# Nanobody substitutions against a cytidyltransferase-like protein

The binder covers a surface of helices, strands and loops where hydrophobic side chains lie among charged ones. This surface belongs to a cytidyltransferase-like domain-containing protein from a marine sediment metagenome, and the binder is a 126-residue nanobody. Every structure and outcome here comes from prediction, and no binding was measured.

Target sequence: MAGVPVVNLKVGYVFVVADLFHAGQLRHLRMAKKLCDFLIVGILSNEAVASYKRETIMPFDERVDLINALDFVDMVVRQDDRDPTETLKRLTEDGWHIDLLIHADDWSEIPGSDYIKSIGGRVARTPYGTSLTSTTKIIEKIRGKKE

Starting nanobody: QVQLQESGGGLVQAGGSLRLSCAASGGTSRIVAMAWFRQAPGKAREFAAGIQRVRGRTDYEDSVKGRFTISRDNAKNTMYLQMNSLKPEDTAVYYCAAAGVYVPKGGMRESDADYWGKGTQVTVSS

Predicted complex (target, then binder):
Amino acid sequence: MAGVPVVNLKVGYVFVVADLFHAGQLRHLRMAKKLCDFLIVGILSNEAVASYKRETIMPFDERVDLINALDFVDMVVRQDDRDPTETLKRLTEDGWHIDLLIHADDWSEIPGSDYIKSIGGRVARTPYGTSLTSTTKIIEKIRGKKE
Amino acid sequence: QVQLQESGGGLVQAGGSLRLSCAASGGTSRIVAMAWFRQAPGKAREFAAGIQRVRGRTDYEDSVKGRFTISRDNAKNTMYLQMNSLKPEDTAVYYCAAAGVYVPKGGMRESDADYWGKGTQVTVSS
């Protein structure tokens, strides 16, 4: 190798809150990894989550710790908005060529889609399955509400 | 939990050198980025130098670029700051900081740092 790095890896970006991490979130991340060679996970900051839903149960650094423990996750970044656009721009400015913005197949429009397309990338979807576990369902069950 | 312990601070004459160390313990696999911040008397704490696991990228504040060198010994879980050609304006408390996330270009912000050391005093006399 004459000092030329291998730069043809497919880079995927997926974003999550990862609060009360459960098997449904894990399956989503595993499916996202199958679509790319290098998986970047954006984790929403406490402020980003609070701006549109309830405060997280787990602090940001603990949510990060959980995701970093997954051996198929290649890089974790902080995402300060529900919309990943600014995070994607910063990564692009830092020399990352992000090929895929990955999201579950449960929304008609995915935040960040316009930006990722503008830089030559694509949106990819993972199958949305009915999960027996969700953060909302966990909270409801702890409070004694039947599902 | 992750603990950061700085050492190597002290009093030095202008033009001199110091080497700061930051030893990390207690779950160091969580650490992806480390940085030195400094707080001069009466001023806000500011980023000085940072180093990241991914691509080994280093970042420096303009006022220290060329004089300070950040490095990391992964086997010892220790970050170093070699400070050369020290000036009185480098006088500050130097803090080690660490983050579990990749930090994009521009250096670590205080909001990115999850863990902090207690700081070590560096005093540069004229």

Numbering runs sequentially along each chain, not by an antibody scheme. All substitutions are in the binder, and each variant is made from the running best.

## CDR3 and the groove beside the target's strand

Carrying Y102→W + K105→N, the binder is predicted to interact with the target far more weakly than the starting design does. In that design, Y102 of CDR3 nestles among the target's M75, V77, L91, D94 and W96. It hydrogen-bonds to the last two and pairs its backbone with that of target V76, while the binder's K105 backbone bonds to D94. The variant has no reliable placement, so its contacts cannot be read. Tryptophan may be too bulky here, but the substitutions are not separated, and both are dropped.

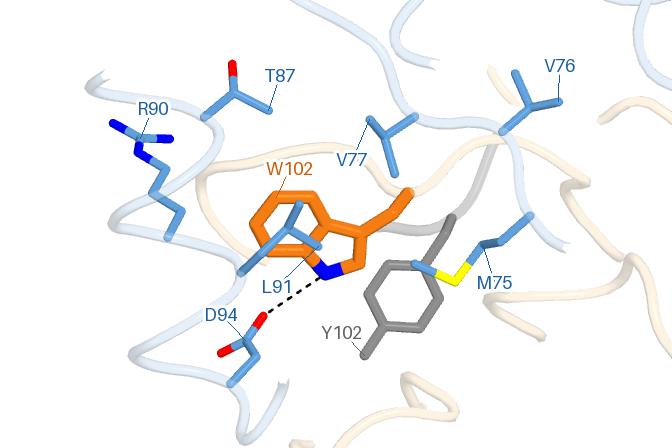
Y102→W near target M75, V76, V77, L91 and D94, with the old side chain gray, the new one orange and target residues blue. Only one of the repeated predictions is pictured each time, with dashes for its possible hydrogen bonds; some don't hold up in repeat predictions, and the text doesn't count them.

## CDR2 and CDR1 along the target's 68–75 stretch

Taken alone, the V54→Y + D112→E variant may well bind more tightly than the running best, according to the prediction. In CDR2, V54 lies against target M75 and W96. Tyrosine keeps the M75 contact and reaches far enough to hydrogen-bond with the backbone of target D74. Position 112 in CDR3 only grazes target R78 with either acid, so tyrosine is the likelier source of the gain. Both substitutions are carried forward.

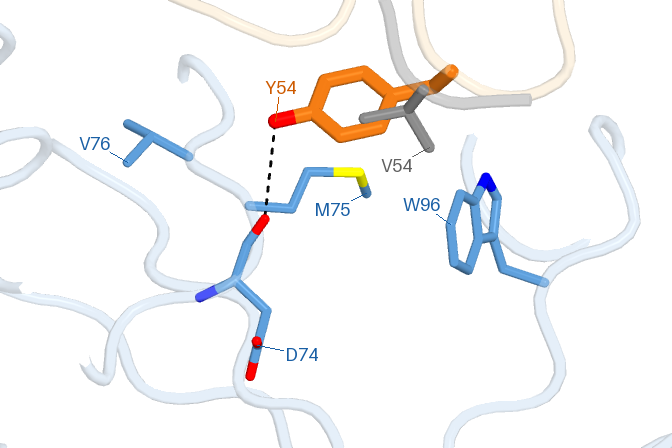
V54→Y with target D74, M75, V76 and W96.

The complex formed with R30→K is predicted to be far tighter than with the running best. R30 in CDR1, salt-bridged to target D65 at the start, by now only brushes D65 and N68. Lysine rests against N68 and hydrogen-bonds to the backbones of target N68, L70 and V73, where a helix gives way to a loop. Its compact ammonium group probably suits this cluster of carbonyls better than arginine's broad, flat tip. The binder's Y54 also gains contact with target V6, F38 and W96, though a few contacts elsewhere lapse. K30 is kept.

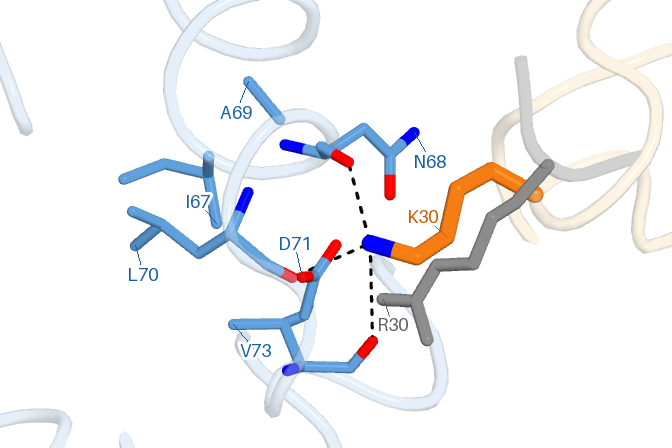
R30→K near target N68, L70 and V73, with the old binder laid onto the new pose.

## CDR3 against the target's helices

Carrying V101→Y + P104→Y, the binder is about unchanged in predicted binding. V101 contacts target V64, V76 and V77, whereas tyrosine covers F60, V64, V76 and R78. Y104 spreads over target R90, L91 and D94, where proline only skims D94. However, the binder moves and K30 loses its bonds to the target backbone. The gains and losses plausibly cancel, and the running best stays.

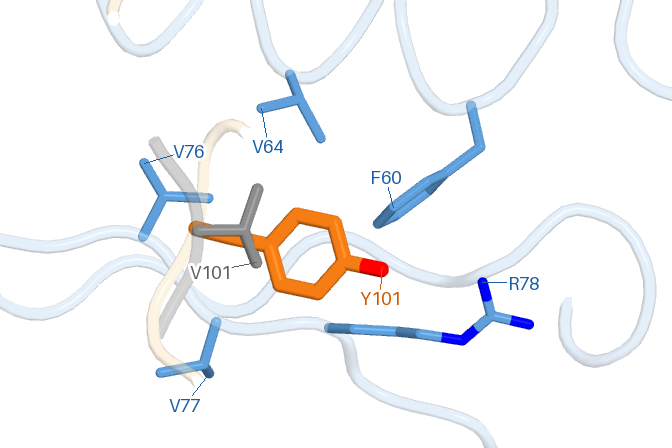
V101→Y with target F60, V64, V76, V77 and R78.

## CDR1 and CDR2 around target M75 and W96

Carrying V32→I + G56→A, the binder forms an interaction predicted to be far weaker than that of the running best. V32 in CDR1 leans on target M75, but isoleucine holds no lasting contact. Position 56 in CDR2 has none before or after. The binder repositions, and K30 gives up its bonds to target N68 and L70 for a salt bridge with D65. Either extra bulk at 32 or lost glycine flexibility at 56 could be responsible. Neither is kept.

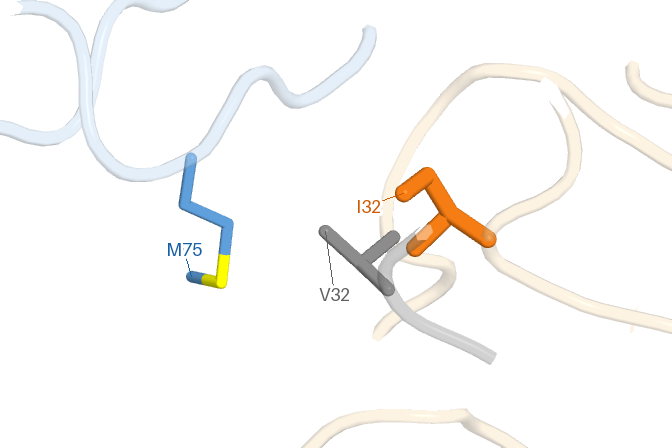
V32→I beside target M75.

Taken alone, the Y54→N variant is expected to bind far less tightly than the running best. The tyrosine spans a hydrophobic patch of target V6, F38, M75 and W96, while the short, polar asparagine makes no stable contact. The binder shifts, and K30 again leaves target N68 and L70 for D65. This single substitution suggests that hydrophobic contact at 54 helps seat the whole binder. Y54 stays.

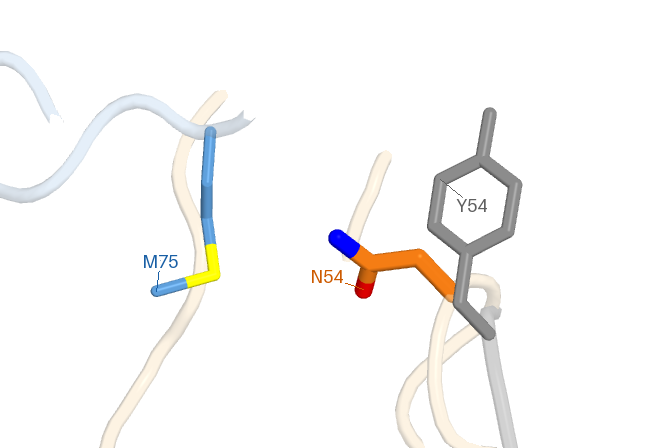
Y54→N near target M75, with the old binder laid onto the new pose.

The complex bearing R55→T + G100→L is likely tighter than with the running best, as modelled. R55 in CDR2 lies along target G95 and W96 and bonds to the G95 backbone. Threonine retains only the W96 contact. In CDR3, G100 has a backbone hydrogen bond to target N68, while leucine merely brushes D65, N68 and V76.

These direct contacts do not explain the gain, which may come from the neighbors. The binder's V101 adds target F60 and R78, and Y54 regains its D74 backbone bond while letting go of M75. Both substitutions are carried forward, with the credit unassigned.

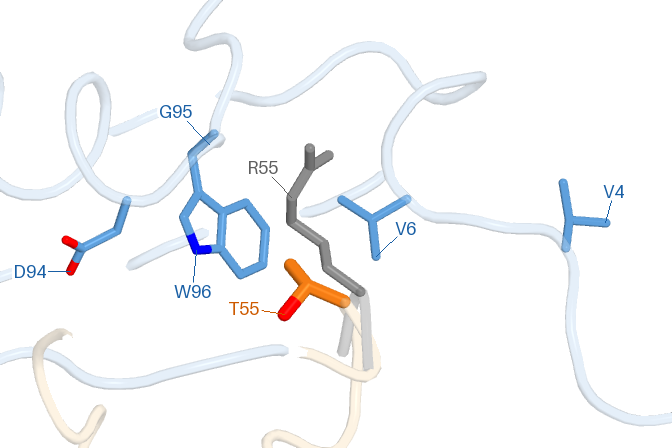
R55→T with target D94, G95 and W96.

## Around target D94 and N68

Carrying K105→Y, the binder is essentially unchanged in computed binding. K105 holds target D94 through a backbone hydrogen bond. Tyrosine preserves it, lies against D94 and adds a bond to that residue's backbone. The extra contacts bring no clear benefit, suggesting that this side chain matters little. K105 remains.

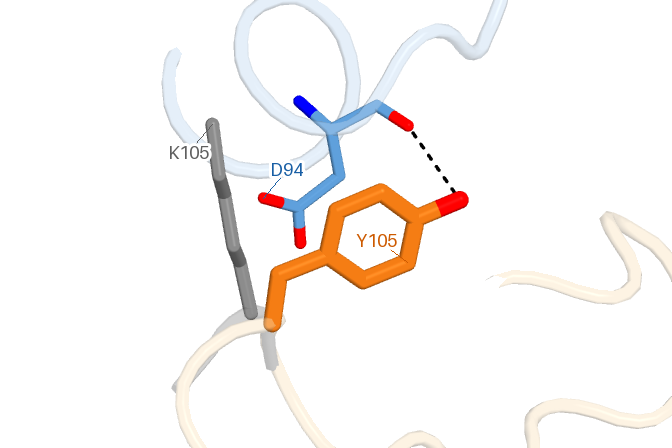
K105→Y beside target D94.

Carrying K30→Q + L100→Q, the binder forms a weaker predicted interaction than the running best. Q30 keeps the contact and backbone bond with target N68 but loses L70 and V73. Q100 engages more than leucine does, touching target V64 and bonding to D65 and N68. Even so, the binder shifts and V101 loses target F60 and R78. A neutral amide probably cannot replace lysine's charged tip among the carbonyls. The pair is dropped.

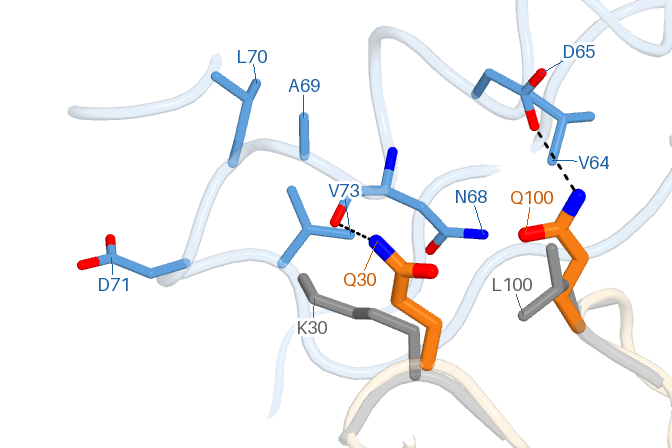
K30→Q + L100→Q with target V64, D65, N68, L70 and V73.

Taken alone, the K30→S + L100→I variant may well bind far less tightly, judging by the prediction. Serine, presumably too short for the carbonyl cluster, has no persistent contact. I100 settles against target F60, D61 and V64 in an altered pose, where the binder's V32 loses target M75 and Y54 loses F38 and the D74 bond. Removing lysine is a likely cause, though not an isolated one. Neither substitution is kept.

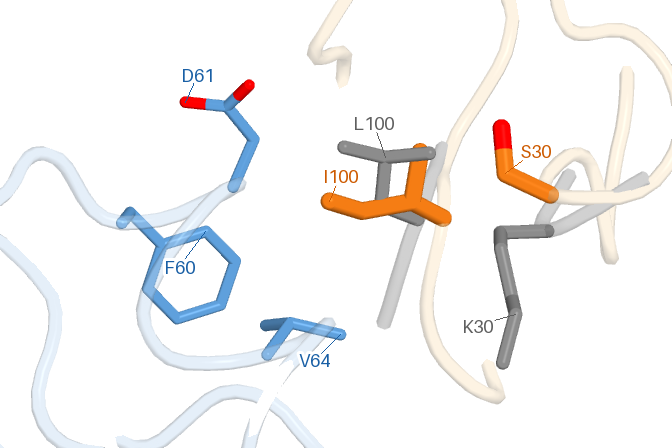
K30→S + L100→I with target F60, D61 and V64, the old binder laid onto the new pose.

## The target's hydrophobic patches and their acidic rim

The complex bearing V32→D + K105→I is predicted to be far looser than with the running best. Aspartate hardly reaches target M75, on which valine rests. I105 touches target D94 but lacks lysine's backbone bond to it. A carboxylate beside a hydrophobic patch on an acidic surface is probably costly, though the lost bond may also count. The running best stays.

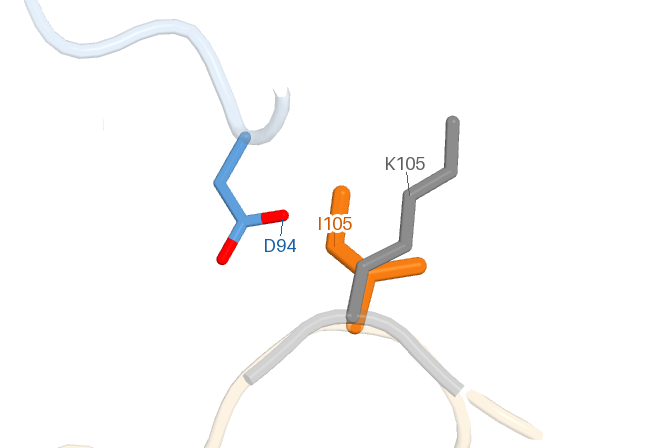
K105→I beside target D94.

Carrying Y54→E + L100→Y, the binder is severely impaired in predicted binding. Glutamate loses tyrosine's contacts with target V6, F38 and W96 and its bond to D74, and the binder is displaced. Y100, much like leucine, only skims target D65 and N68. As with asparagine, a polar side chain at 54 seems unable to hold the patch, and nearby D74 may repel the acid. Both are discarded.

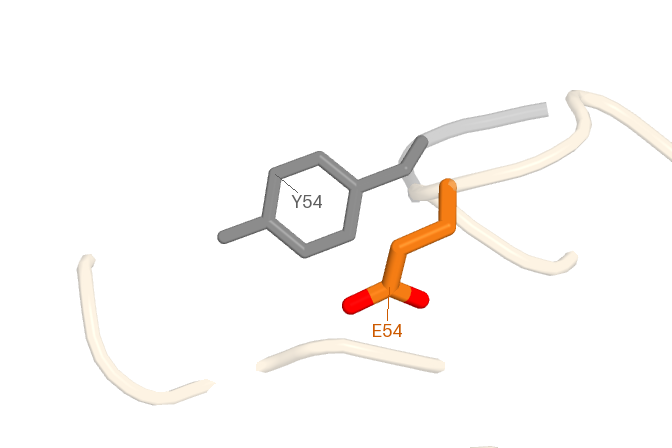
Y54→E, with the old binder laid onto the new pose and no target residue close enough to draw.

Carrying R57→I, the binder forms an interaction predicted to roughly match that of the running best. R57 in CDR2, initially salt-bridged to target D94, now only grazes it, and isoleucine lies against it. The positive charge appears dispensable in this pose, but with no gain R57 stays.

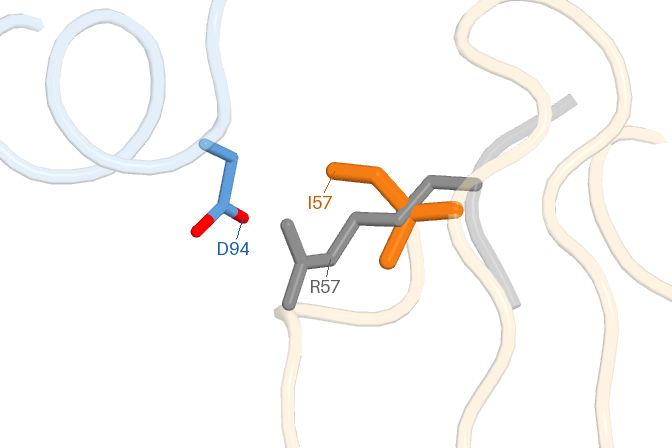
R57→I beside target D94.

Taken alone, the Y54→D + Y102→F variant is expected to bind far less tightly than the running best. D54 makes no lasting contact. F102 keeps target M75, V77, D94 and the V76 backbone pairing, but loses L91, W96 and the hydrogen bond to D94. The binder moves, and K30 releases target N68 and L70. Since a polar residue at 54 is damaging by itself, the cost of removing the hydroxyl at 102 remains unknown. Neither is kept.

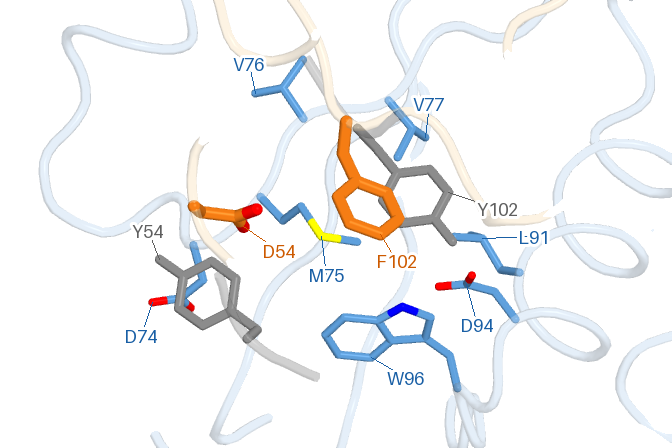
Y54→D + Y102→F with target D74, M75, V76, V77, L91, D94 and W96.

The complex bearing R57→K + Y102→E is likely looser than with the running best, as computed. K57 touches target D94 and bonds to its backbone, more than arginine does. E102 retains target M75, V77, L91 and the V76 pairing, and forms a salt bridge with R90. But it loses W96 and puts a negative charge beside D94, in place of a hydrogen bond. That repulsion and the missing ring probably outweigh the gains, and the pair is dropped.

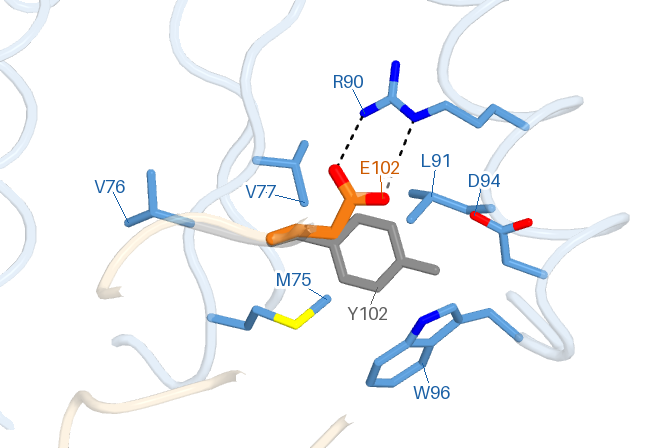
Y102→E with target M75, V76, V77, R90, L91, D94 and W96.

## The complete interface

The best design overall carries R30→K + V54→Y + R55→T + G100→L + D112→E. It is predicted to bind far better than the start, with a confidently modelled interface.

Final sequence: QVQLQESGGGLVQAGGSLRLSCAASGGTSKIVAMAWFRQAPGKAREFAAGIQRYTGRTDYEDSVKGRFTISRDNAKNTMYLQMNSLKPEDTAVYYCAAALVYVPKGGMRESEADYWGKGTQVTVSS

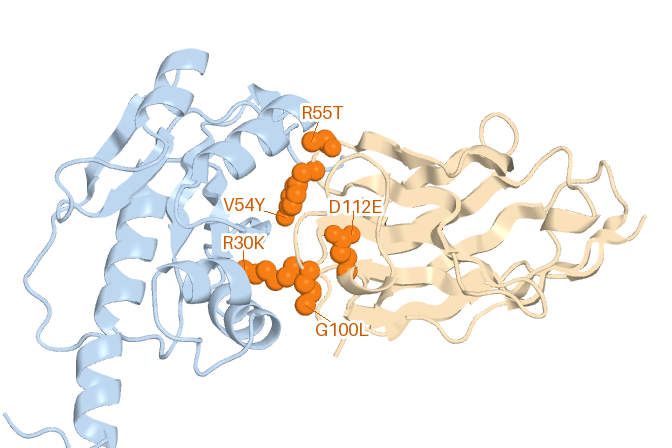
The final complex, with the target pale blue, the binder pale orange and side chains that differ from the start as orange spheres.

The predictions favor lysine at binder position 30, reaching the backbone of target N68, L70 and V73, and tyrosine at 54, covering target V6, F38 and W96 and bonding to D74. They also favor keeping Y102 in its groove, paired with target V76 and bonded to D94, although it was never changed alone. Valines at 32 and 101 supply hydrophobic contact with target M75 and the F60–V64–V76 patch, while T55 meets W96. Binder positions 57 and 105 tolerate some change without benefit.

The predictions argue against small polar or acidic residues at 54 and against arginine at 30. Less certainly, they disfavor neutral residues at 30 and acids at 32 or 102. Extra contacts alone are a poor guide, since variants that add them while unseating K30 or Y54 show no predicted gain.